Scientist: The target is a SnoaL-like domain-containing protein from Alphaproteobacteria: MSTPNSATISAFIHAQVQAWNQRDKKAFLAAYRKIAPGKLTIEYVGRSAPADGWAVLEQMWENTNAIVDIEEVLLSVNGSEAACHNINHMPSRDLKIHTVELYAFDGDDVNVRYFINNN

The starting design is a 67-residue minibinder: MTEEEILKKAADFLIKVAKKRGIPVEKVILEDLEEEWDGDLSEEELDTIIIYNAFGPKLIYEEVKKQ

The predicted pose of the binder on its target:
């Protein structure tokens, strides 16, 4: 598969957030499989080295899906890259965790870098 | 509180919860932490630990390995 265009990237970003908020694990993983048929790499910047993204998505789902709703604040797609700002709501704790998420698309491969605001 | 200090507290707390629940540290989720919170941690410390455990918990797991 050639590198996805900006419309495809935008559709992916929205689809995986929507699946997350709907608690639909199958749709969530399917969105990633469709955009990343090759290698998926995910890094929590400053907290982990880049790792197998499938293992990271599984743990992310297991640990947080039930307790987090994602609000999309801003999405910028340019060429083969996307940057987005999300607010991850934990309503039971009245917490809002801001993330900046950088996506790089190269053919069948996707690299994701998460910046977590500690403050 | 420094990141080193909170990670040590997070590791200690996750180990305690995991042991009480009979599960691996990597399986400890928010509900487990809330239910086992006994006031030794402030609410701010608990929330910080919850955030580290939810978003890239590998730093906690590395600290656990040092124990």
């Amino acid at each position: 598969m050639s590198t996805p265009n900006s419309a495809t990237i935008s559709a992916f970003i929205h689809a995986q957030v929507q699946a997350w908020n709907q608690r639909d694990k199958k749709a969530f993983l399917a969105a990633y499989r469709k955009i990343a048929p090759g290698k998926l790499t995910i890094e929590y910047v400053g907290r982990s080295a880049p790792a197998d993204g499938w293992a990271v998505l599984e743990q992310m789902w297991e640990n947080t899906n039930a307790i987090v709703d994602i609000e999309e604040v801003l999405l910028s797609v340019n060429g083969s890259e996307a940057a987005c700002h999300n607010i991850n709501h934990m309503p039971s704790r009245d917490l809002k965790i801001h993330t900046v998420e950088l996506y790089a698309f190269d053919g069948d491969d996707v690299n994701v870098r998460y910046f977590i605001n500690n403050n | 509180m420094t990141e080193e200090e909170i990670l040590k507290k997070a590791a200690d707390f996750l180990i305690k919860v995991a042991k009480k629940r009979g599960i691996p540290v990597e399986k400890v989720i928010l509900e487990d932490l809330e239910e086992e919170w006994d006031g030794d941690l402030s609410e701010e410390e608990l929330d910080t630990i919850i955030i580290y455990n939810a978003f890239g918990p590998k730093l906690i797991y590395e600290e656990v390995k040092k124990q």

Where do they meet?

Colleague: The site spans target strands carrying Tyr44, Met90, Leu95 and Ile97, a helix bearing Gln59, Glu62 and Asn63, and loops with Arg47, Ile67, Arg93 and Ile116. All structures and binding effects here are computed, not measured.

Scientist: What does D47L do in the binder's third helix?

Colleague: It is predicted to diminish binding sharply. Asp47 forms a salt bridge with the target's Arg93 and rests against Leu95, while the mutant has no reliable docked position. Leucine could suit the greasy Leu95 but cannot pair with arginine, so the lost charge probably matters.

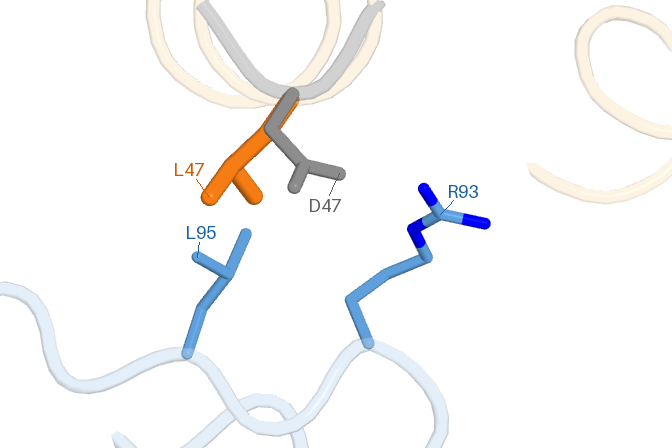
D47L overlaid on the earlier pose near target Arg93 and Leu95, with the old side chain gray, the new one orange and target residues blue. Here and below, any dashes link polar atoms that lie close in one sampled model; the text follows the consensus of the predictions, so the two can differ.

Scientist: And Y52R, further along that helix?

Colleague: That mutant comes out behind in the prediction. Tyr52 lies against the target's Arg47, and an aromatic ring is a good partner for arginine's flat, charged end. Arg52 keeps the contact but brings positive charges together, which likely costs it.

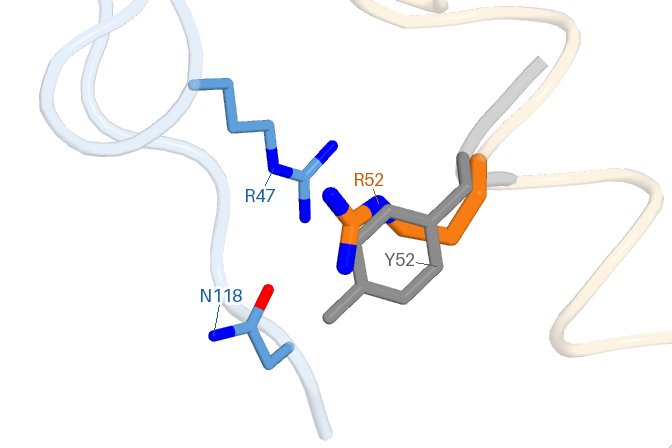
Y52R beside target Arg47 and Asn118.

Scientist: What about D47W?

Colleague: Computed binding goes down steeply. In place of Asp47's contacts with target Arg93 and Leu95, there is again no dependable binding arrangement. Leucine and tryptophan both remove the charge and add bulk, suggesting that this spot favors a small acid.

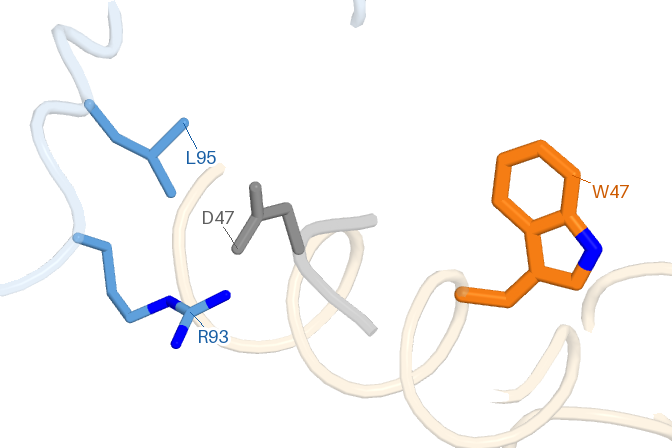
D47W overlaid on the earlier pose, with target Arg93 and Leu95.

Scientist: How does P57H fare in the binder's fourth helix?

Colleague: It scores far below the running best, still the starting design. Pro57 only grazes the target's Gln59 and Asn63, yet with histidine the complex cannot be placed with confidence. Such faint contacts explain little; proline's rigid ring may help shape the start of this helix.

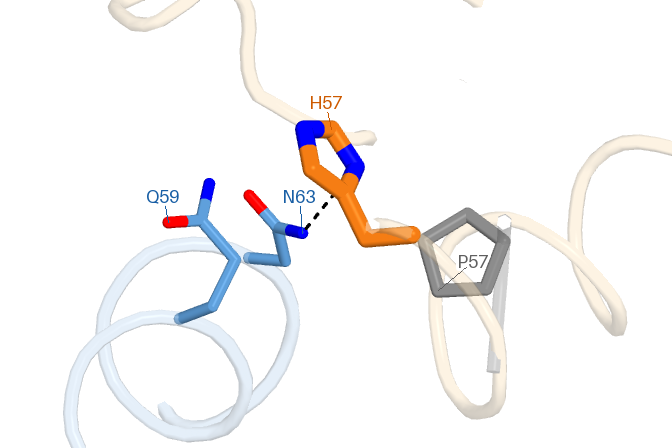
P57H near target Gln59 and Asn63.

Scientist: And P57Y?

Colleague: This mutant is expected to be a much weaker binder. Tyrosine reaches the target's Tyr44, Val56 and Gln59, more than proline does. However, binder Phe55 loses its backbone hydrogen bond to target Arg47, and binder Lys58 leaves target Ser48. Both replacements fit the idea that compact proline keeps the neighboring chain in position.

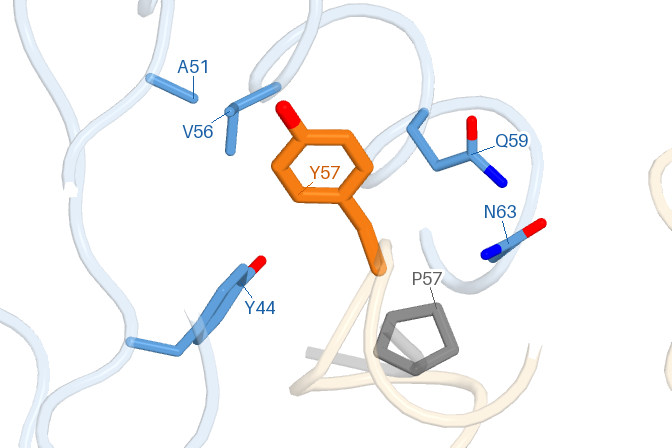
P57Y among target Tyr44, Val56, Gln59 and Asn63.

Scientist: What happens with E26G in a binder loop, together with L46W in the third helix?

Colleague: The pair comes out behind in the prediction. Glu26 brushes target Gln59 and Asn63, whereas glycine makes no lasting contact. Trp46 presses against target Arg93, which Leu46 hardly reaches, but binder Ile50 loses that arginine. Binder Ile29 and Leu30 also gain contacts around target Asn63. A looser loop or a crowding ring could be responsible, but neither edit is isolated.

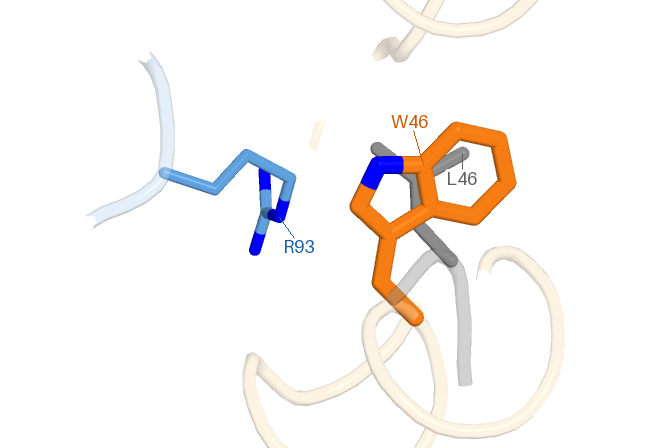
L46W beside target Arg93.

Scientist: What does L59T do in the fourth helix?

Colleague: It is predicted to diminish binding. Leu59 leans on the target's Arg47. Threonine keeps that contact and adds a hydrogen bond to the arginine's backbone, while binder Asn53 gains a backbone hydrogen bond with target Asn63. Those gains don't explain the drop. Perhaps threonine covers less surface or suits the helix less well.

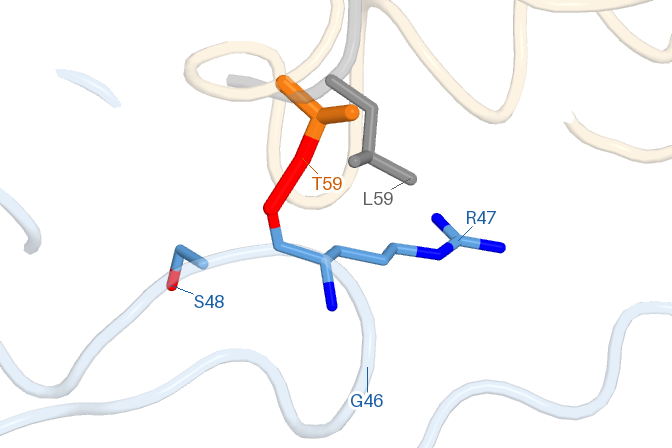
L59T alongside target Gly46, Arg47 and Ser48.

Scientist: And F55V, in the loop before that helix?

Colleague: Computed binding goes down a long way. Phe55 sits against the target's Asn88, Ile97 and Ile116 and makes a backbone hydrogen bond with Arg47. With valine, no trustworthy pose emerges. Valine is also hydrophobic, so the ring's size and shape probably anchor the binder here.

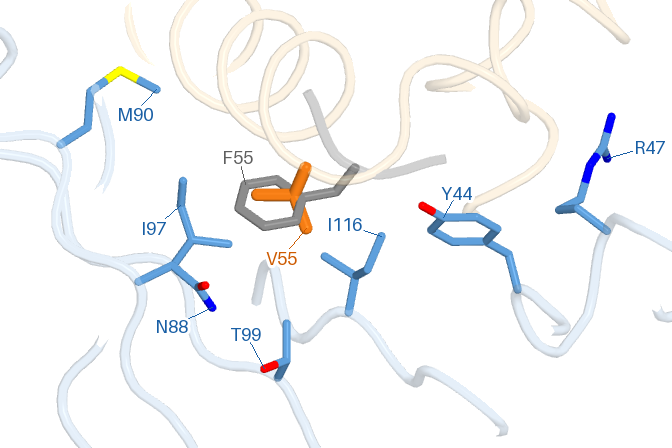
F55V among target Tyr44, Arg47, Asn88, Ile97 and Ile116.

Scientist: How about E34D in the second helix?

Colleague: It comes out ahead in the prediction and becomes the running best. Glu34 forms a salt bridge with target Arg93. Aspartate keeps it, hydrogen-bonds to Ser92 and nestles against Met90 and Arg93. Binder Ile29 now meets target Asn63, and binder Leu30 bonds to it through the backbone. Some contacts go, including binder Glu43's salt bridge with Arg93, but the shorter acid seems to allow a closer fit.

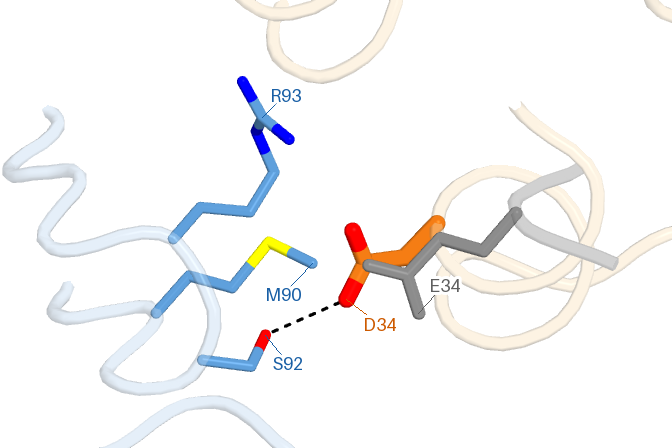
E34D with target Met90, Ser92 and Arg93.

Scientist: With Asp34 in place, what does the loop edit G56W do?

Colleague: It scores well below the running best. Gly56 just skims target Tyr44 and Arg47. Tryptophan lies against Arg47, Ile116 and Asn118, and binder Glu3 and Glu43 gain salt bridges, but binder Ile29 and Leu30 lose their hold on target Asn63. The bulk may lever the binder away, or the turn may need glycine's flexibility.

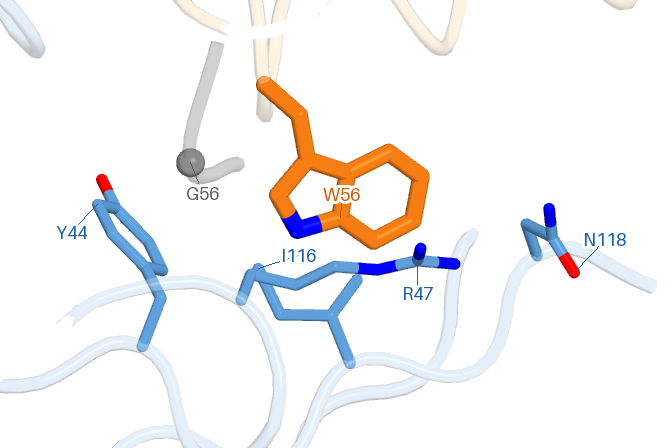
G56W near target Tyr44, Arg47, Ile116 and Asn118.

Scientist: And L30M in the second helix?

Colleague: That mutant is expected to be a far weaker binder. Like leucine, methionine contacts target Thr64, Ile67 and Met90, but it loses the backbone-to-backbone hydrogen bond with Asn63. The binder shifts, parting its Ile50 from target Leu95 and its Phe55 from target Tyr44, and breaking its Ile51's bond to target Arg47. Leucine's branched shape apparently sets the register for the wider interface.

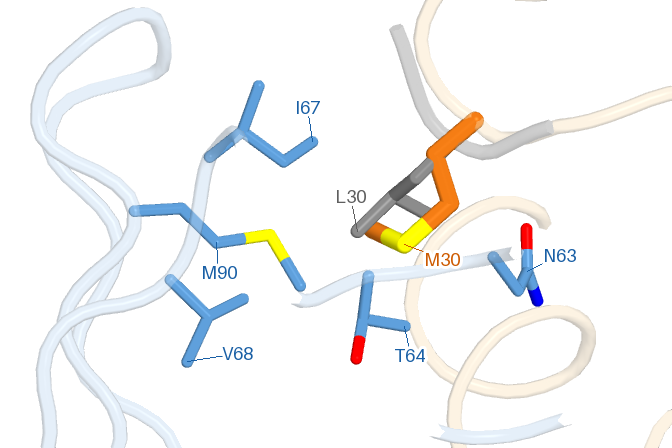
L30M among target Asn63, Thr64, Ile67 and Met90.

Scientist: What about I29T, in the loop just before it?

Colleague: Computed binding goes up, so Thr29 joins Asp34 in the running best. Both isoleucine and threonine rest against target Asn63, and binder Ile51 loses its backbone hydrogen bond with target Arg47, so the contacts don't account for the gain. A smaller side chain may simply fit better here.

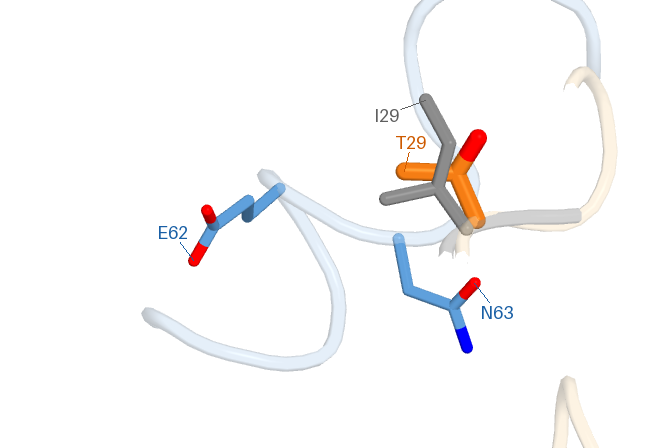
I29T beside target Glu62 and Asn63.

Scientist: How do N53Q in the third helix and K58E in the fourth fare together?

Colleague: They are predicted to boost binding, and both carry forward. Gln53 keeps Asn53's backbone and side-chain hydrogen bonds with target Asn63 and fits more snugly against it. Lys58 by now only grazes target Arg47, whereas Glu58 settles against Ser48. Binder Ile51 also regains its bond to Arg47. Glutamine's reach could help, as could removing a positive charge near arginine, but the credit cannot be divided.

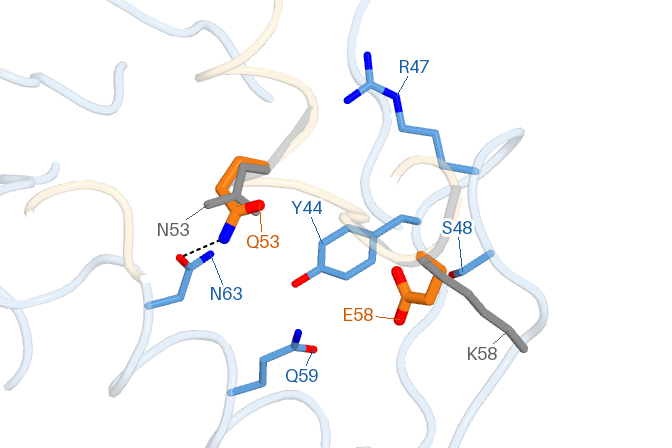
N53Q and K58E with target Arg47, Ser48, Gln59 and Asn63.

Scientist: What does E31L do in the second helix?

Colleague: It comes out about level in the prediction, so Glu31 stays. Either side chain lies against target Ile67. Leucine might seem the natural partner, but glutamate's carbon stem may serve well enough. Meanwhile, binder Asp34 loses its packing against target Arg93, and binder Glu58 leaves target Ser48.

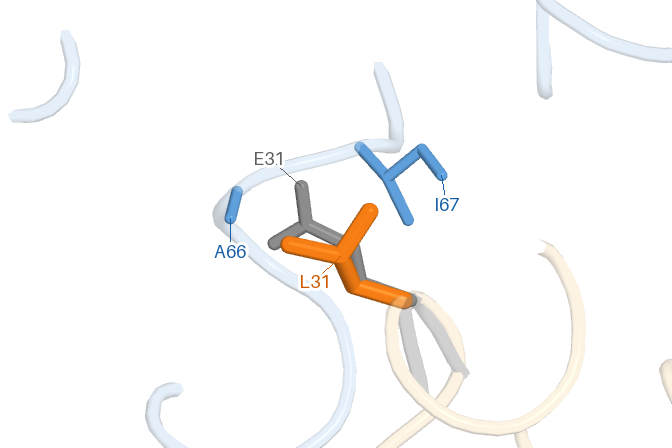
E31L next to target Ala66 and Ile67.

Scientist: And W37Y, in the loop after that helix?

Colleague: Computed binding hardly moves, and Trp37 is kept. Both rings make only glancing contact with target Arg93, though binder Asp34 again loses its packing there. This position seems too peripheral for the choice of ring to matter.

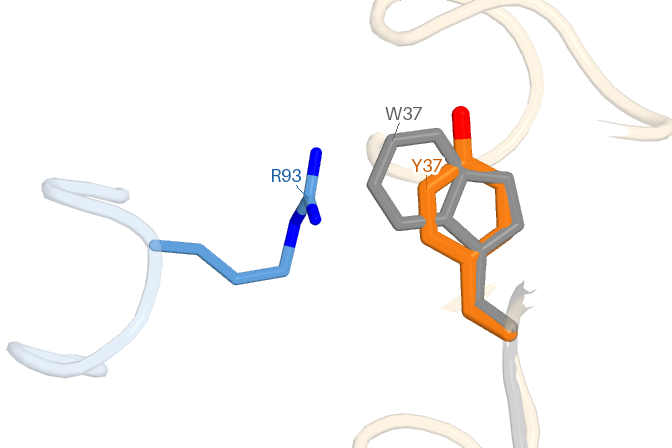
W37Y near target Arg93.

Scientist: What about L46I in the third helix?

Colleague: It scores about the same as the running best, which keeps Leu46. Leucine now rests against target Arg93. Isoleucine scarcely reaches it, but binder Trp37 picks up the contact, possibly making up the difference.

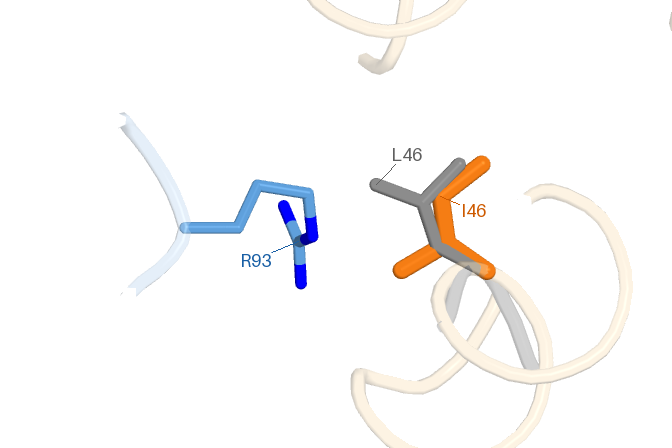
L46I beside target Arg93.

Scientist: And T29V in the binder's loop?

Colleague: It is expected to bind about equally well, so Thr29 stays. Valine keeps threonine's contact with target Asn63 and adds Glu62. The two have nearly the same shape, which suggests that threonine's advantage over isoleucine comes from its size rather than its hydroxyl.

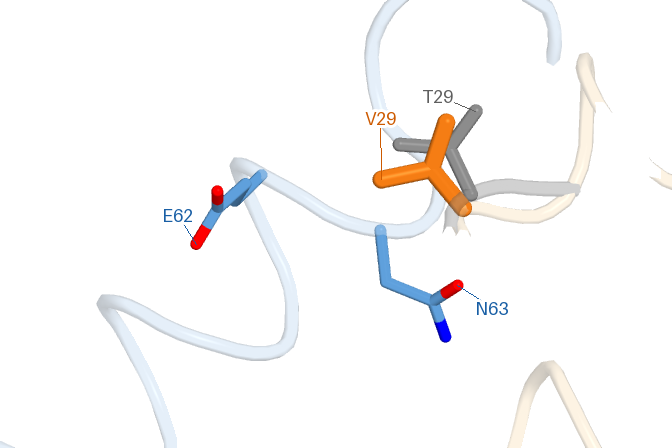
T29V with target Glu62 and Asn63.

Scientist: Which design is best overall?

Colleague: The one carrying I29T, E34D, N53Q and K58E. It comes out far ahead of the start in the prediction, with a confidently modelled interface.

Its sequence is: MTEEEILKKAADFLIKVAKKRGIPVEKVTLEDLDEEWDGDLSEEELDTIIIYQAFGPELIYEEVKKQ

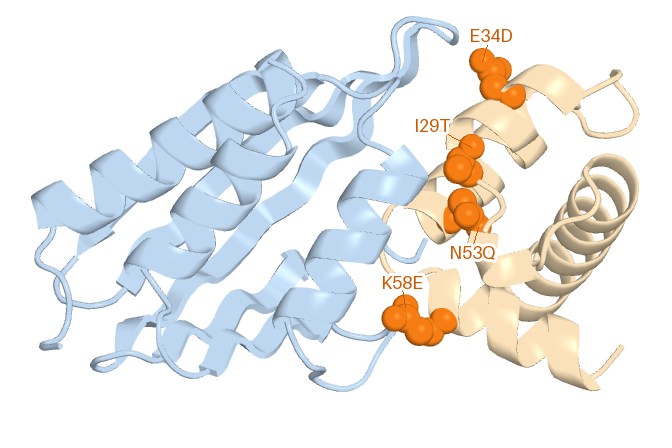
The final complex, with the target pale blue, the binder pale orange and the changed side chains as orange spheres.

Scientist: So what does this target want from a binder?

Colleague: The predictions favor a large aromatic anchor, binder Phe55, against target Tyr44, Asn88, Ile97, Thr99, Tyr114 and Ile116, with binder Ile50 and Ile51 covering the neighboring hydrophobic surface. Around target Arg93 they favor short acids. Binder Asp47 supplies the salt bridge, while Asp34, which no longer makes one in the final model, packs there and hydrogen-bonds to target Ser92.

At target Asn63, they favor Leu30 with its backbone bonds, a small branched residue at binder position 29, and Gln53, though that is only assessed together with Glu58. Beside target Arg47, they favor the binder's uncharged Tyr52 and Leu59. Binder positions 31, 37 and 46 tolerate the single swaps tried.

The things to avoid are positive charge facing Arg47, hydrophobic replacements for Asp47, shrinking Phe55, methionine for Leu30, and bulky rings in place of Gly56 or Pro57. Extra contacts are a poor trade in these predictions when they unsettle the rest of the interface.